Interviewer: The target is a tail fiber protein, with this sequence: MTIFIIDGTNPIMDAVGDQPTERSITLQNKGLSDITEPFTQVLVQAGQKVTFTLIGDEAHKQLLDNLDQINGLKGNVLQIVPTEAEEPTVPASGL

The starting design is a 69-residue minibinder: SPKELAELIIKFIKIAQRDNPGAKDRLEKIKERVKKEGKVTIEIVEEVEELGTGNDKAIAELYKEKLQQ

Backbone model:
């Protein structure tokens, strides 16, 4: 009898929290110096925005934690801003 | 300010504890030392850097740059 190593309950562990969550993240650098985010290695030039895709809730939390660290050290200059889903790309909202 | 930097590195130490659970107790002692002293030194940053992962080491470099200003 060699069953028990693979436990029969394992298939359910991914039903909710471990699904890969895909996020479009837009970072805006309102500072005067270029900033590279050390987890993603995304370079955001001074005054610019960069949009990229981030997969997983843990990666998102790590990004948020790193942004807090960068902003605490460099003066609150690197922000997540709305991407196309929330940004008023809908013509009527800006008019 | 030295106090704001100390509060910030306490958060960084929590990140490092999540990233390296095997060093949780050592990082906790460093965190308590920061709370007691109310300041951040290069030595403290280097201790956290040694116990962290690659991502944490990159953040540690930012602290070192800040402290050298």
């Amino acid at each position: 009898m060699t069953i028990f190593i693979i436990d029969g309950t394992n298939p359910i562990m991914d039903a909710v929290g471990d699904q890969p969550t895909e996020r479009s993240i837009t970072l805006q650098n309102k500072g005067l110096s270029d900033i590279t985010e050390p987890f993603t290695q995304v370079l955001v030039q001074a005054g610019q925005k960069v949009t990229f895709t981030l997969i997983g809730d843990e990666a998102h939390k790590q990004l948020l934690d790193n942004l807090d660290q960068i902003n605490g050290l460099k003066g609150n200059v690197l922000q997540i801003v709305p991407t196309e889903a929330e940004e008023p790309t809908v013509p009527a909202s800006g008019l | 300010s030295p106090k704001e930097l100390a509060e910030l590195i306490i958060k960084f130490i929590k990140i490092a504890q999540r990233d390296n659970p095997g060093a949780k107790d050592r990082l906790e002692k460093i965190k308590e030392r920061v709370k007691k002293e109310g300041k951040v030194t290069i030595e403290i940053v280097e201790e956290v850097e040694e116990l962290g992962t690659g991502n944490d080491k990159a953040i540690a470099e930012l602290y070192k740059e800040k402290l050298q200003q």

Where do they meet?

Designer: All structures and binding effects here are computed predictions, not measurements. The site is a helical stretch of the target from K61 to K74, plus loop residues P38 and F39. Target Q69 lies at its center, surrounded by L8, F12 and I15 from binder helix 1 and I59 and Y63 from binder helix 4. Nearby, target L73 offers a hydrophobic surface to binder L8, L62, Y63 and K66. Binder K11 and R18 form salt bridges with target D68 and D65, respectively.

Interviewer: Each variant makes substitutions in the best binder so far, the baseline, and is compared with it. Is the predicted effect of L5V+L62V on affinity positive, negative, or null?

Designer: Strongly negative, and the variant has no reliable bound pose. In the baseline, binder L62 on helix 4 rests against target L73, which L5 on helix 1 only grazes. Valine is shorter and less suited to helices, so it may weaken that packing, though neither substitution is isolated.

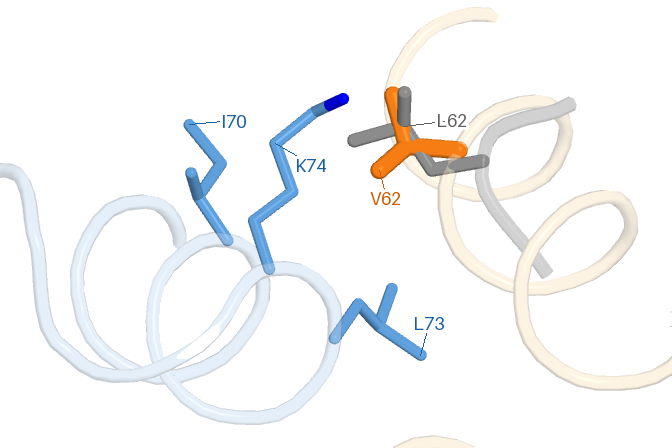
L62V overlaid on the baseline pose near target I70, L73 and K74, with the old side chain gray, the new one orange and target residues blue. In every panel, a dashed line is a polar contact in that particular model; some don't hold up in repeat predictions, and the text doesn't count them.

Interviewer: Would Y63D help or hurt the interaction with the target?

Designer: It is predicted to hurt badly. Binder Y63 hydrogen-bonds to target Q69 and lies against both Q69 and L73. With aspartate, no convincing complex emerges, plausibly because a short, charged group cannot replace a ring beside a hydrophobic surface.

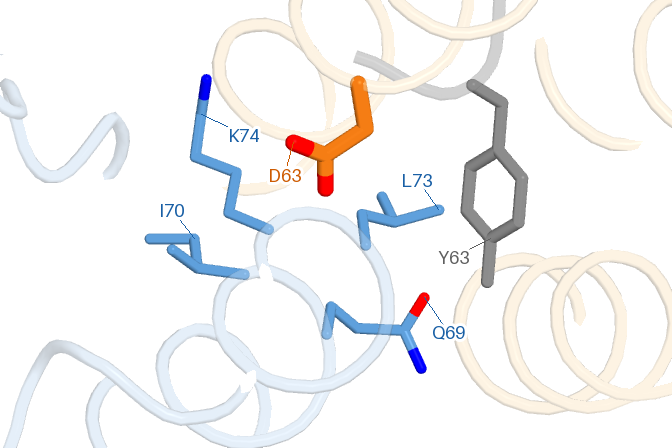
Y63D overlaid on the baseline pose, with target Q69, I70, L73 and K74.

Interviewer: What is the net effect on binding of the D56Y+Y63F variant?

Designer: A large predicted loss, with the binder's placement uncertain. Binder D56, on helix 4, has no stable target contact to lose. Phenylalanine at 63 keeps the ring but lacks the hydroxyl that bonds to target Q69. That may contribute, as may the new bulk at 56.

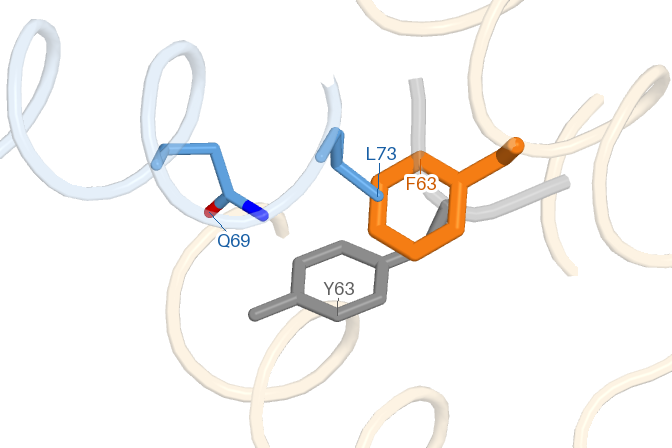
Y63F with target Q69 and L73.

Interviewer: Is the effect of L8Q+N55D positive, negative, or null?

Designer: Very negative for predicted affinity, with no dependable pose. Binder L8 normally nestles against target Q69, G72 and L73, while N55 on helix 4 touches target Q62 and hydrogen-bonds to N66. Glutamine makes a hydrophobic contact polar, and aspartate removes a side-chain hydrogen-bond donor. Either could be responsible.

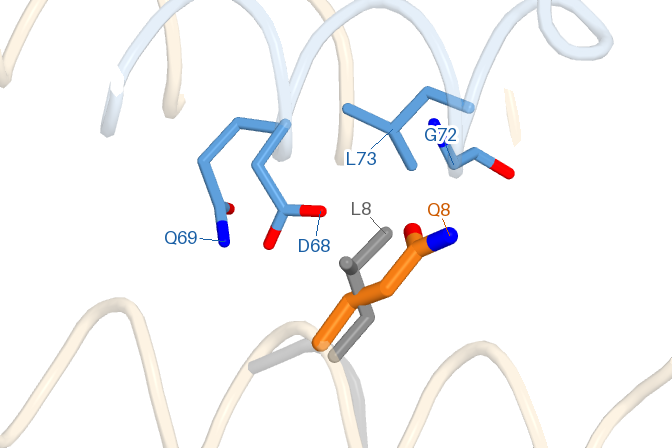
L8Q overlaid on the baseline pose, with target D68, Q69, G72 and L73.

Interviewer: Would K11Y+Y63M help or hurt?

Designer: Hurt, by a wide predicted margin, and the binder sits differently. Binder residue 11 trades its salt bridge with target D68 for packing against target F39, L54, I55 and A59. Methionine at 63 keeps none of the tyrosine's steady contacts. The new hydrophobic contacts apparently fail to make up for the original arrangement.

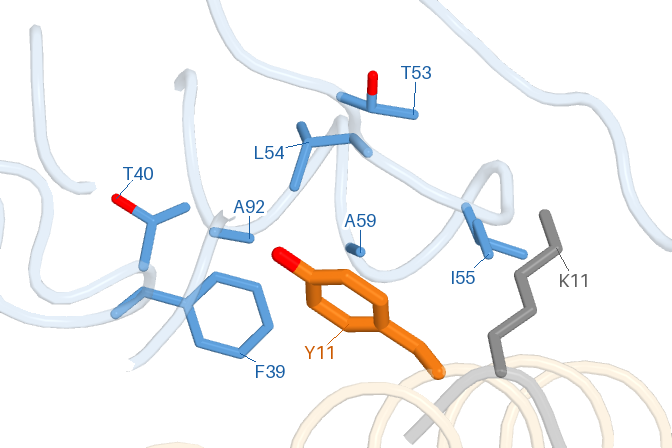
K11Y with the old binder overlaid on the new pose, near target F39, L54, I55 and A59.

Interviewer: What is the net effect of altering the baseline to give R18S+I59P?

Designer: A steep loss in predicted binding, and no pose can be trusted. Serine cannot reproduce binder R18's salt bridge to target D65. Proline replaces an isoleucine that touches target P38, N66 and Q69, and probably distorts helix 4 as well. Their effects cannot be separated here.

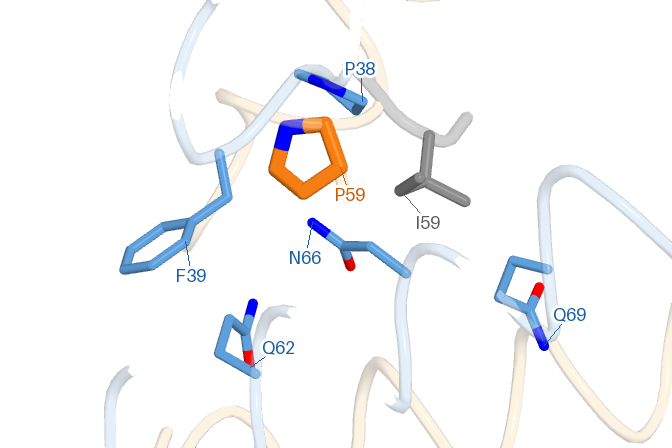
I59P overlaid on the baseline pose, near target P38, N66 and Q69.

Interviewer: Is I59M positive, negative, or null for affinity?

Designer: Essentially null in the prediction, so I59 stays. Methionine still meets target N66 and Q69, and touches I70 in place of P38. The backbone hydrogen bond between binder L8 and target Q69 disappears. Position 59 seems able to accept another hydrophobic side chain of similar size.

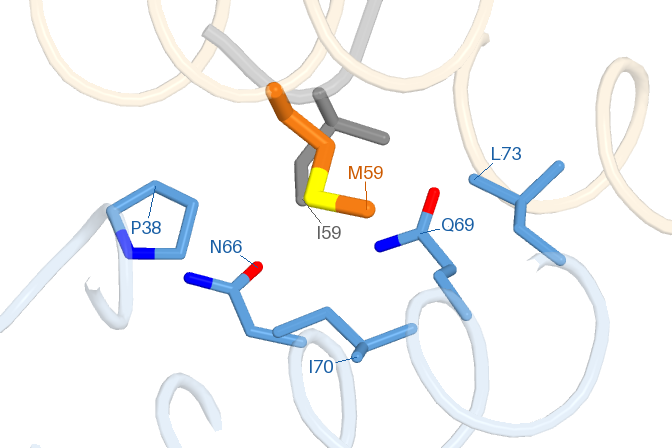
I59M with target P38, N66, Q69, I70 and L73.

Interviewer: Would L8A help or hurt the interaction?

Designer: Hurt, as modelled. Alanine retains the backbone hydrogen bond with target Q69 but gives up leucine's packing against Q69, G72 and L73. This suggests that the hydrophobic bulk matters in its own right, and a methyl group is too small to supply it.

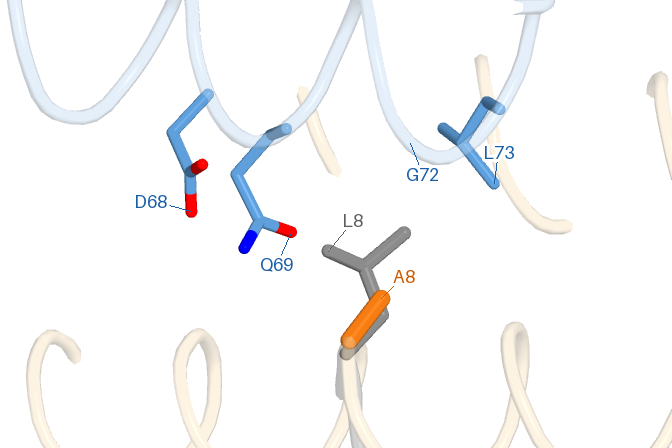
L8A with target D68, Q69, G72 and L73.

Interviewer: What does N55F+I59R do to binding overall?

Designer: It brings a large computed loss. Binder F55 leans on target F39 instead of engaging Q62 and N66. Binder R59 now hydrogen-bonds to those two, but isoleucine's packing is gone, and binder F12 loses contact with target Q69. The new bonds may be a poor exchange for the enclosure of Q69.

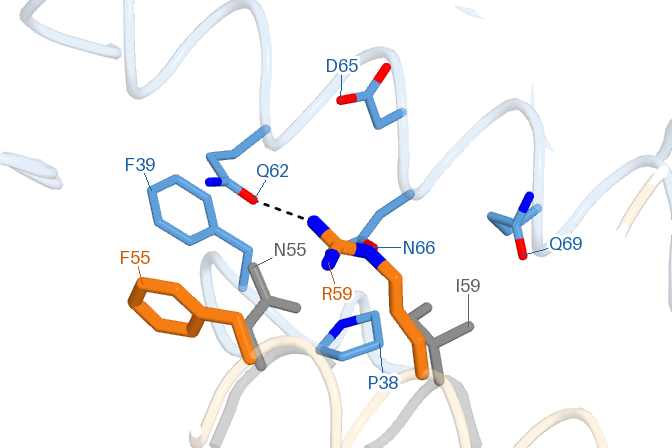
N55F+I59R with target P38, F39, Q62, N66 and Q69.

Interviewer: Is the effect of F12Y+Y63S positive, negative, or null?

Designer: Sharply negative for predicted binding, with no well-defined complex. Both original binder rings flank target Q69. Serine removes one, while tyrosine adds a hydroxyl to the other. Earlier variants make position 63 the likelier cause, but F12Y cannot be judged separately.

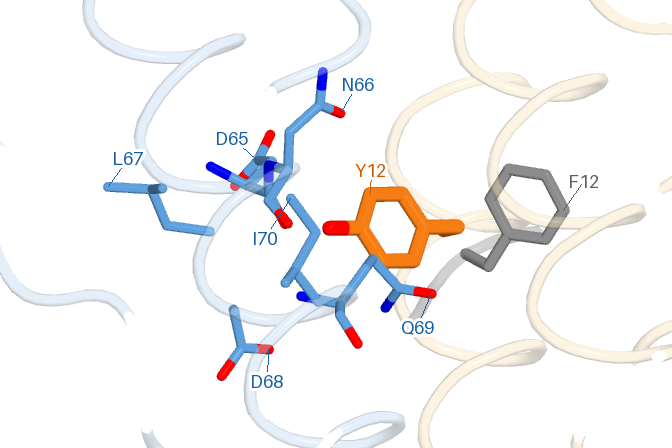
F12Y overlaid on the baseline pose, near target D65, N66 and Q69.

Interviewer: Would Y63L help or hurt?

Designer: It is expected to hurt greatly, and the binder finds no clear placement. Leucine is hydrophobic, but has neither tyrosine's flat ring for target Q69 and L73 nor its hydroxyl for Q69. Hydrophobicity alone seems insufficient here. The starting design remains the baseline.

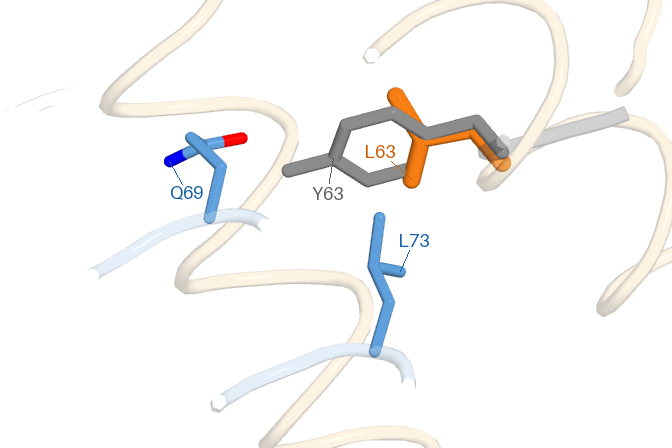
Y63L overlaid on the baseline pose, with target Q69 and L73.

Interviewer: What is the net effect on binding of E37L?

Designer: A predicted gain, and this variant becomes the baseline. Binder position 37 is on helix 2 and makes no lasting target contact as either glutamate or leucine. Leucine might favor the binder's own fold, but the contacts don't explain the gain.

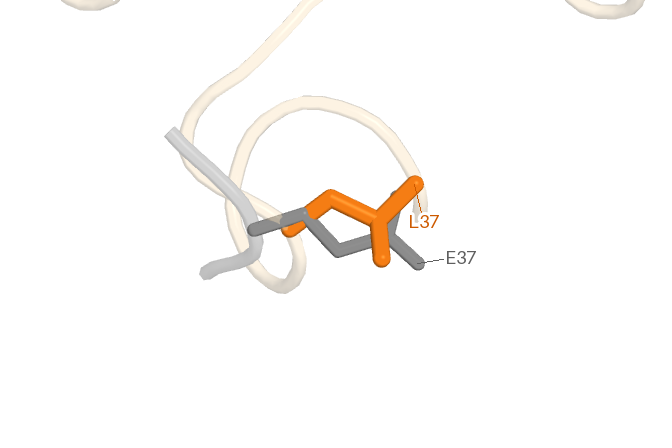
E37L, with no target residue near enough to draw.

Interviewer: Is I15Q positive, negative, or null?

Designer: About null for predicted affinity, so I15 is kept. Isoleucine touches target D65 and Q69, whereas glutamine touches D65 and hydrogen-bonds to target N66. Two contacts of the current baseline also go: binder R18 with target Q62, and binder L62 with target I70. The new bond may offset the lost packing.

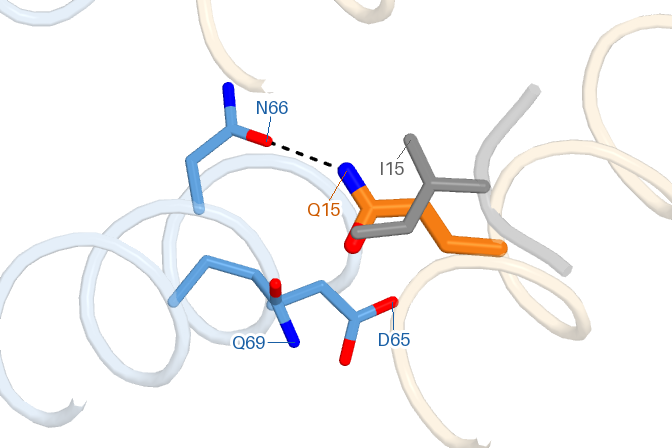
I15Q with target D65, N66 and Q69.

Interviewer: Would N55G help or hurt the interaction?

Designer: Hurt severely, by prediction, leaving the pose unresolved. In this baseline, binder N55 sits against target P38 and hydrogen-bonds to its backbone. Glycine has no side chain to offer that loop, and its flexibility may also loosen helix 4.

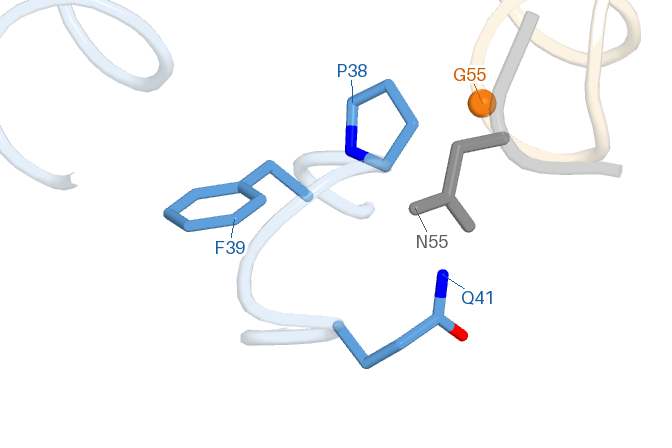
N55G overlaid on the baseline pose, with target P38, F39 and Q41.

Interviewer: What is the net effect when the baseline takes D19N?

Designer: A gain in predicted binding, so it is carried forward with E37L. On binder helix 1, D19 has no consistent target partner, but N19 hydrogen-bonds to target Q62. Binder R18 switches from packing against Q62 to hydrogen-bonding with it, and touches target K61. Binder N55 regains its bond to target N66, although binder L62 leaves target I70. A neutral amide, able to donate as well as accept hydrogen bonds, may suit this polar edge better.

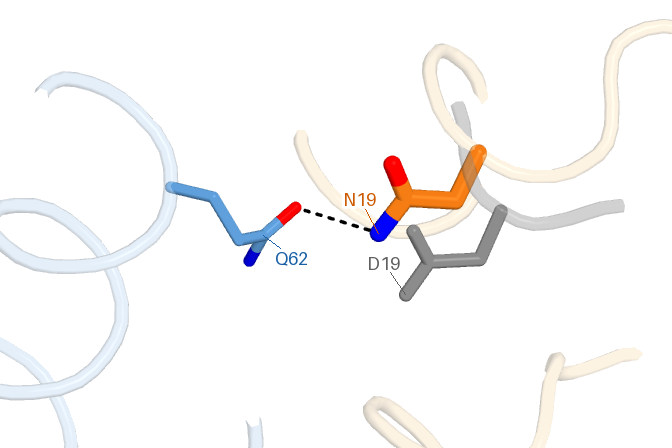
D19N with target Q62.

Interviewer: Is the effect of N19H+K66R positive, negative, or null?

Designer: Heavily negative for computed affinity. Binder H19 only brushes target Q62, and the hydrogen bonds to Q62 from both 19 and 18 are lost. On helix 4, binder R66 keeps lysine's packing against target L73 and adds a bond to its backbone. The losses at Q62 look the likelier cause, but neither substitution appears alone.

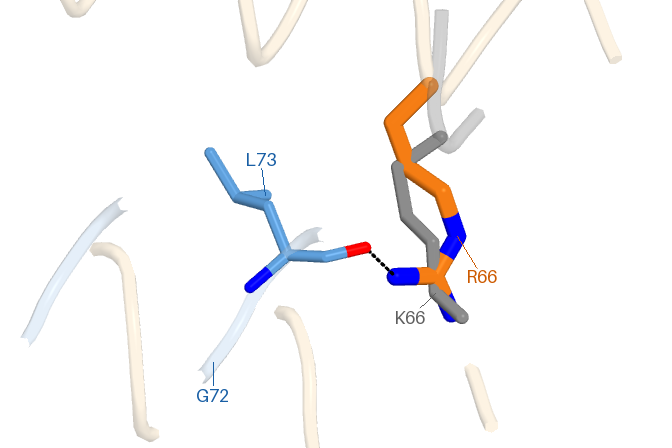
K66R with target G72 and L73.

Interviewer: Would I9M+T53N help or hurt?

Designer: Help, according to the prediction, and both join the baseline. Neither binder position 9, on helix 1, nor 53, in a loop, steadily touches the target before or after. Binder N55 gains packing against target Q62, while binder R18 loses its hydrogen bond to it. The benefit seems indirect and cannot be assigned to either substitution.

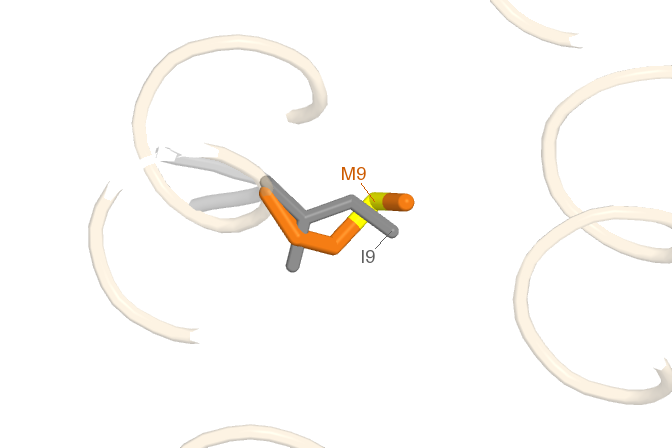
I9M, with no target residue near enough to draw.

Interviewer: What is the net effect of Y63F by itself?

Designer: A loss in predicted binding. Phenylalanine still covers target L73 but neither bonds to nor packs against Q69, and binder F12 also loses Q69. Since only the hydroxyl is removed, its hydrogen bond probably helps hold both rings around that glutamine.

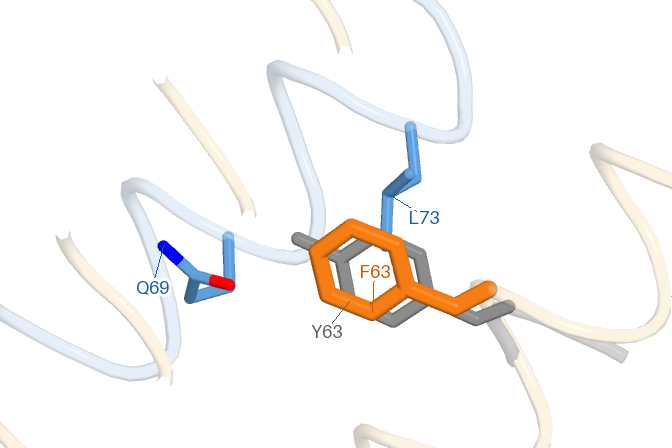
Y63F beside target Q69 and L73.

Interviewer: Is P2S positive, negative, or null for affinity?

Designer: Roughly null, as predicted, so P2 stays. Neither proline nor serine at this spot, at the start of binder helix 1, makes a persistent target contact, which fits the lack of change.

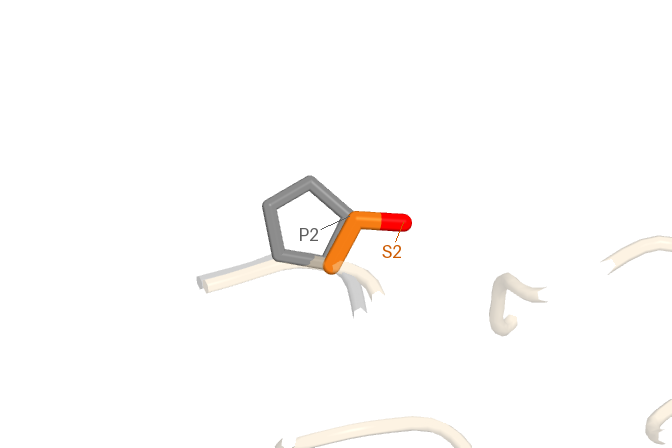
P2S, with no target residue near enough to draw.

Interviewer: Which design comes out best overall?

Designer: The one carrying I9M+D19N+E37L+T53N: SPKELAELMIKFIKIAQRNNPGAKDRLEKIKERVKKLGKVTIEIVEEVEELGNGNDKAIAELYKEKLQQ

Its predicted binding is far better than the starting design's, and its interface is modelled with confidence. Of the substituted residues, only N19 steadily contacts the target.

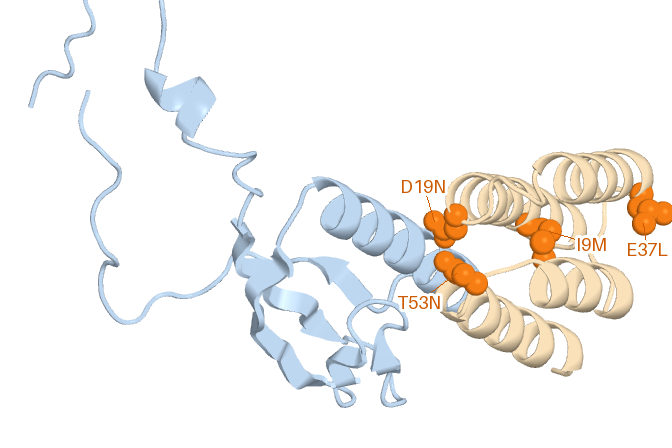
The whole final complex, with the target pale blue, the binder pale orange and side chains that differ from the start as orange spheres.

Interviewer: What does this target want from a binder?

Designer: The predictions favor close packing around target Q69 and L73. Binder position 63 needs tyrosine, apparently for both ring and hydroxyl, and position 8 prefers leucine's hydrophobic bulk. Binder F12, L62 and K66 complete that patch, though their individual contributions are not isolated. There is some latitude at 59, which accepts isoleucine or methionine, and at 15, which accepts isoleucine or glutamine.

Around this core, the predictions favor asparagines at binder 19 and 55, hydrogen-bonding to target Q62 and N66. The best design also retains positive K11 and R18 opposite target D68 and D65.

They argue against replacing binder Y63, shrinking L8 or putting glycine at 55. Proline or arginine at 59 and histidine at 19 also look unfavorable, though only as parts of paired substitutions. The predicted gains come from keeping the core intact while adjusting its polar edge and positions outside the interface.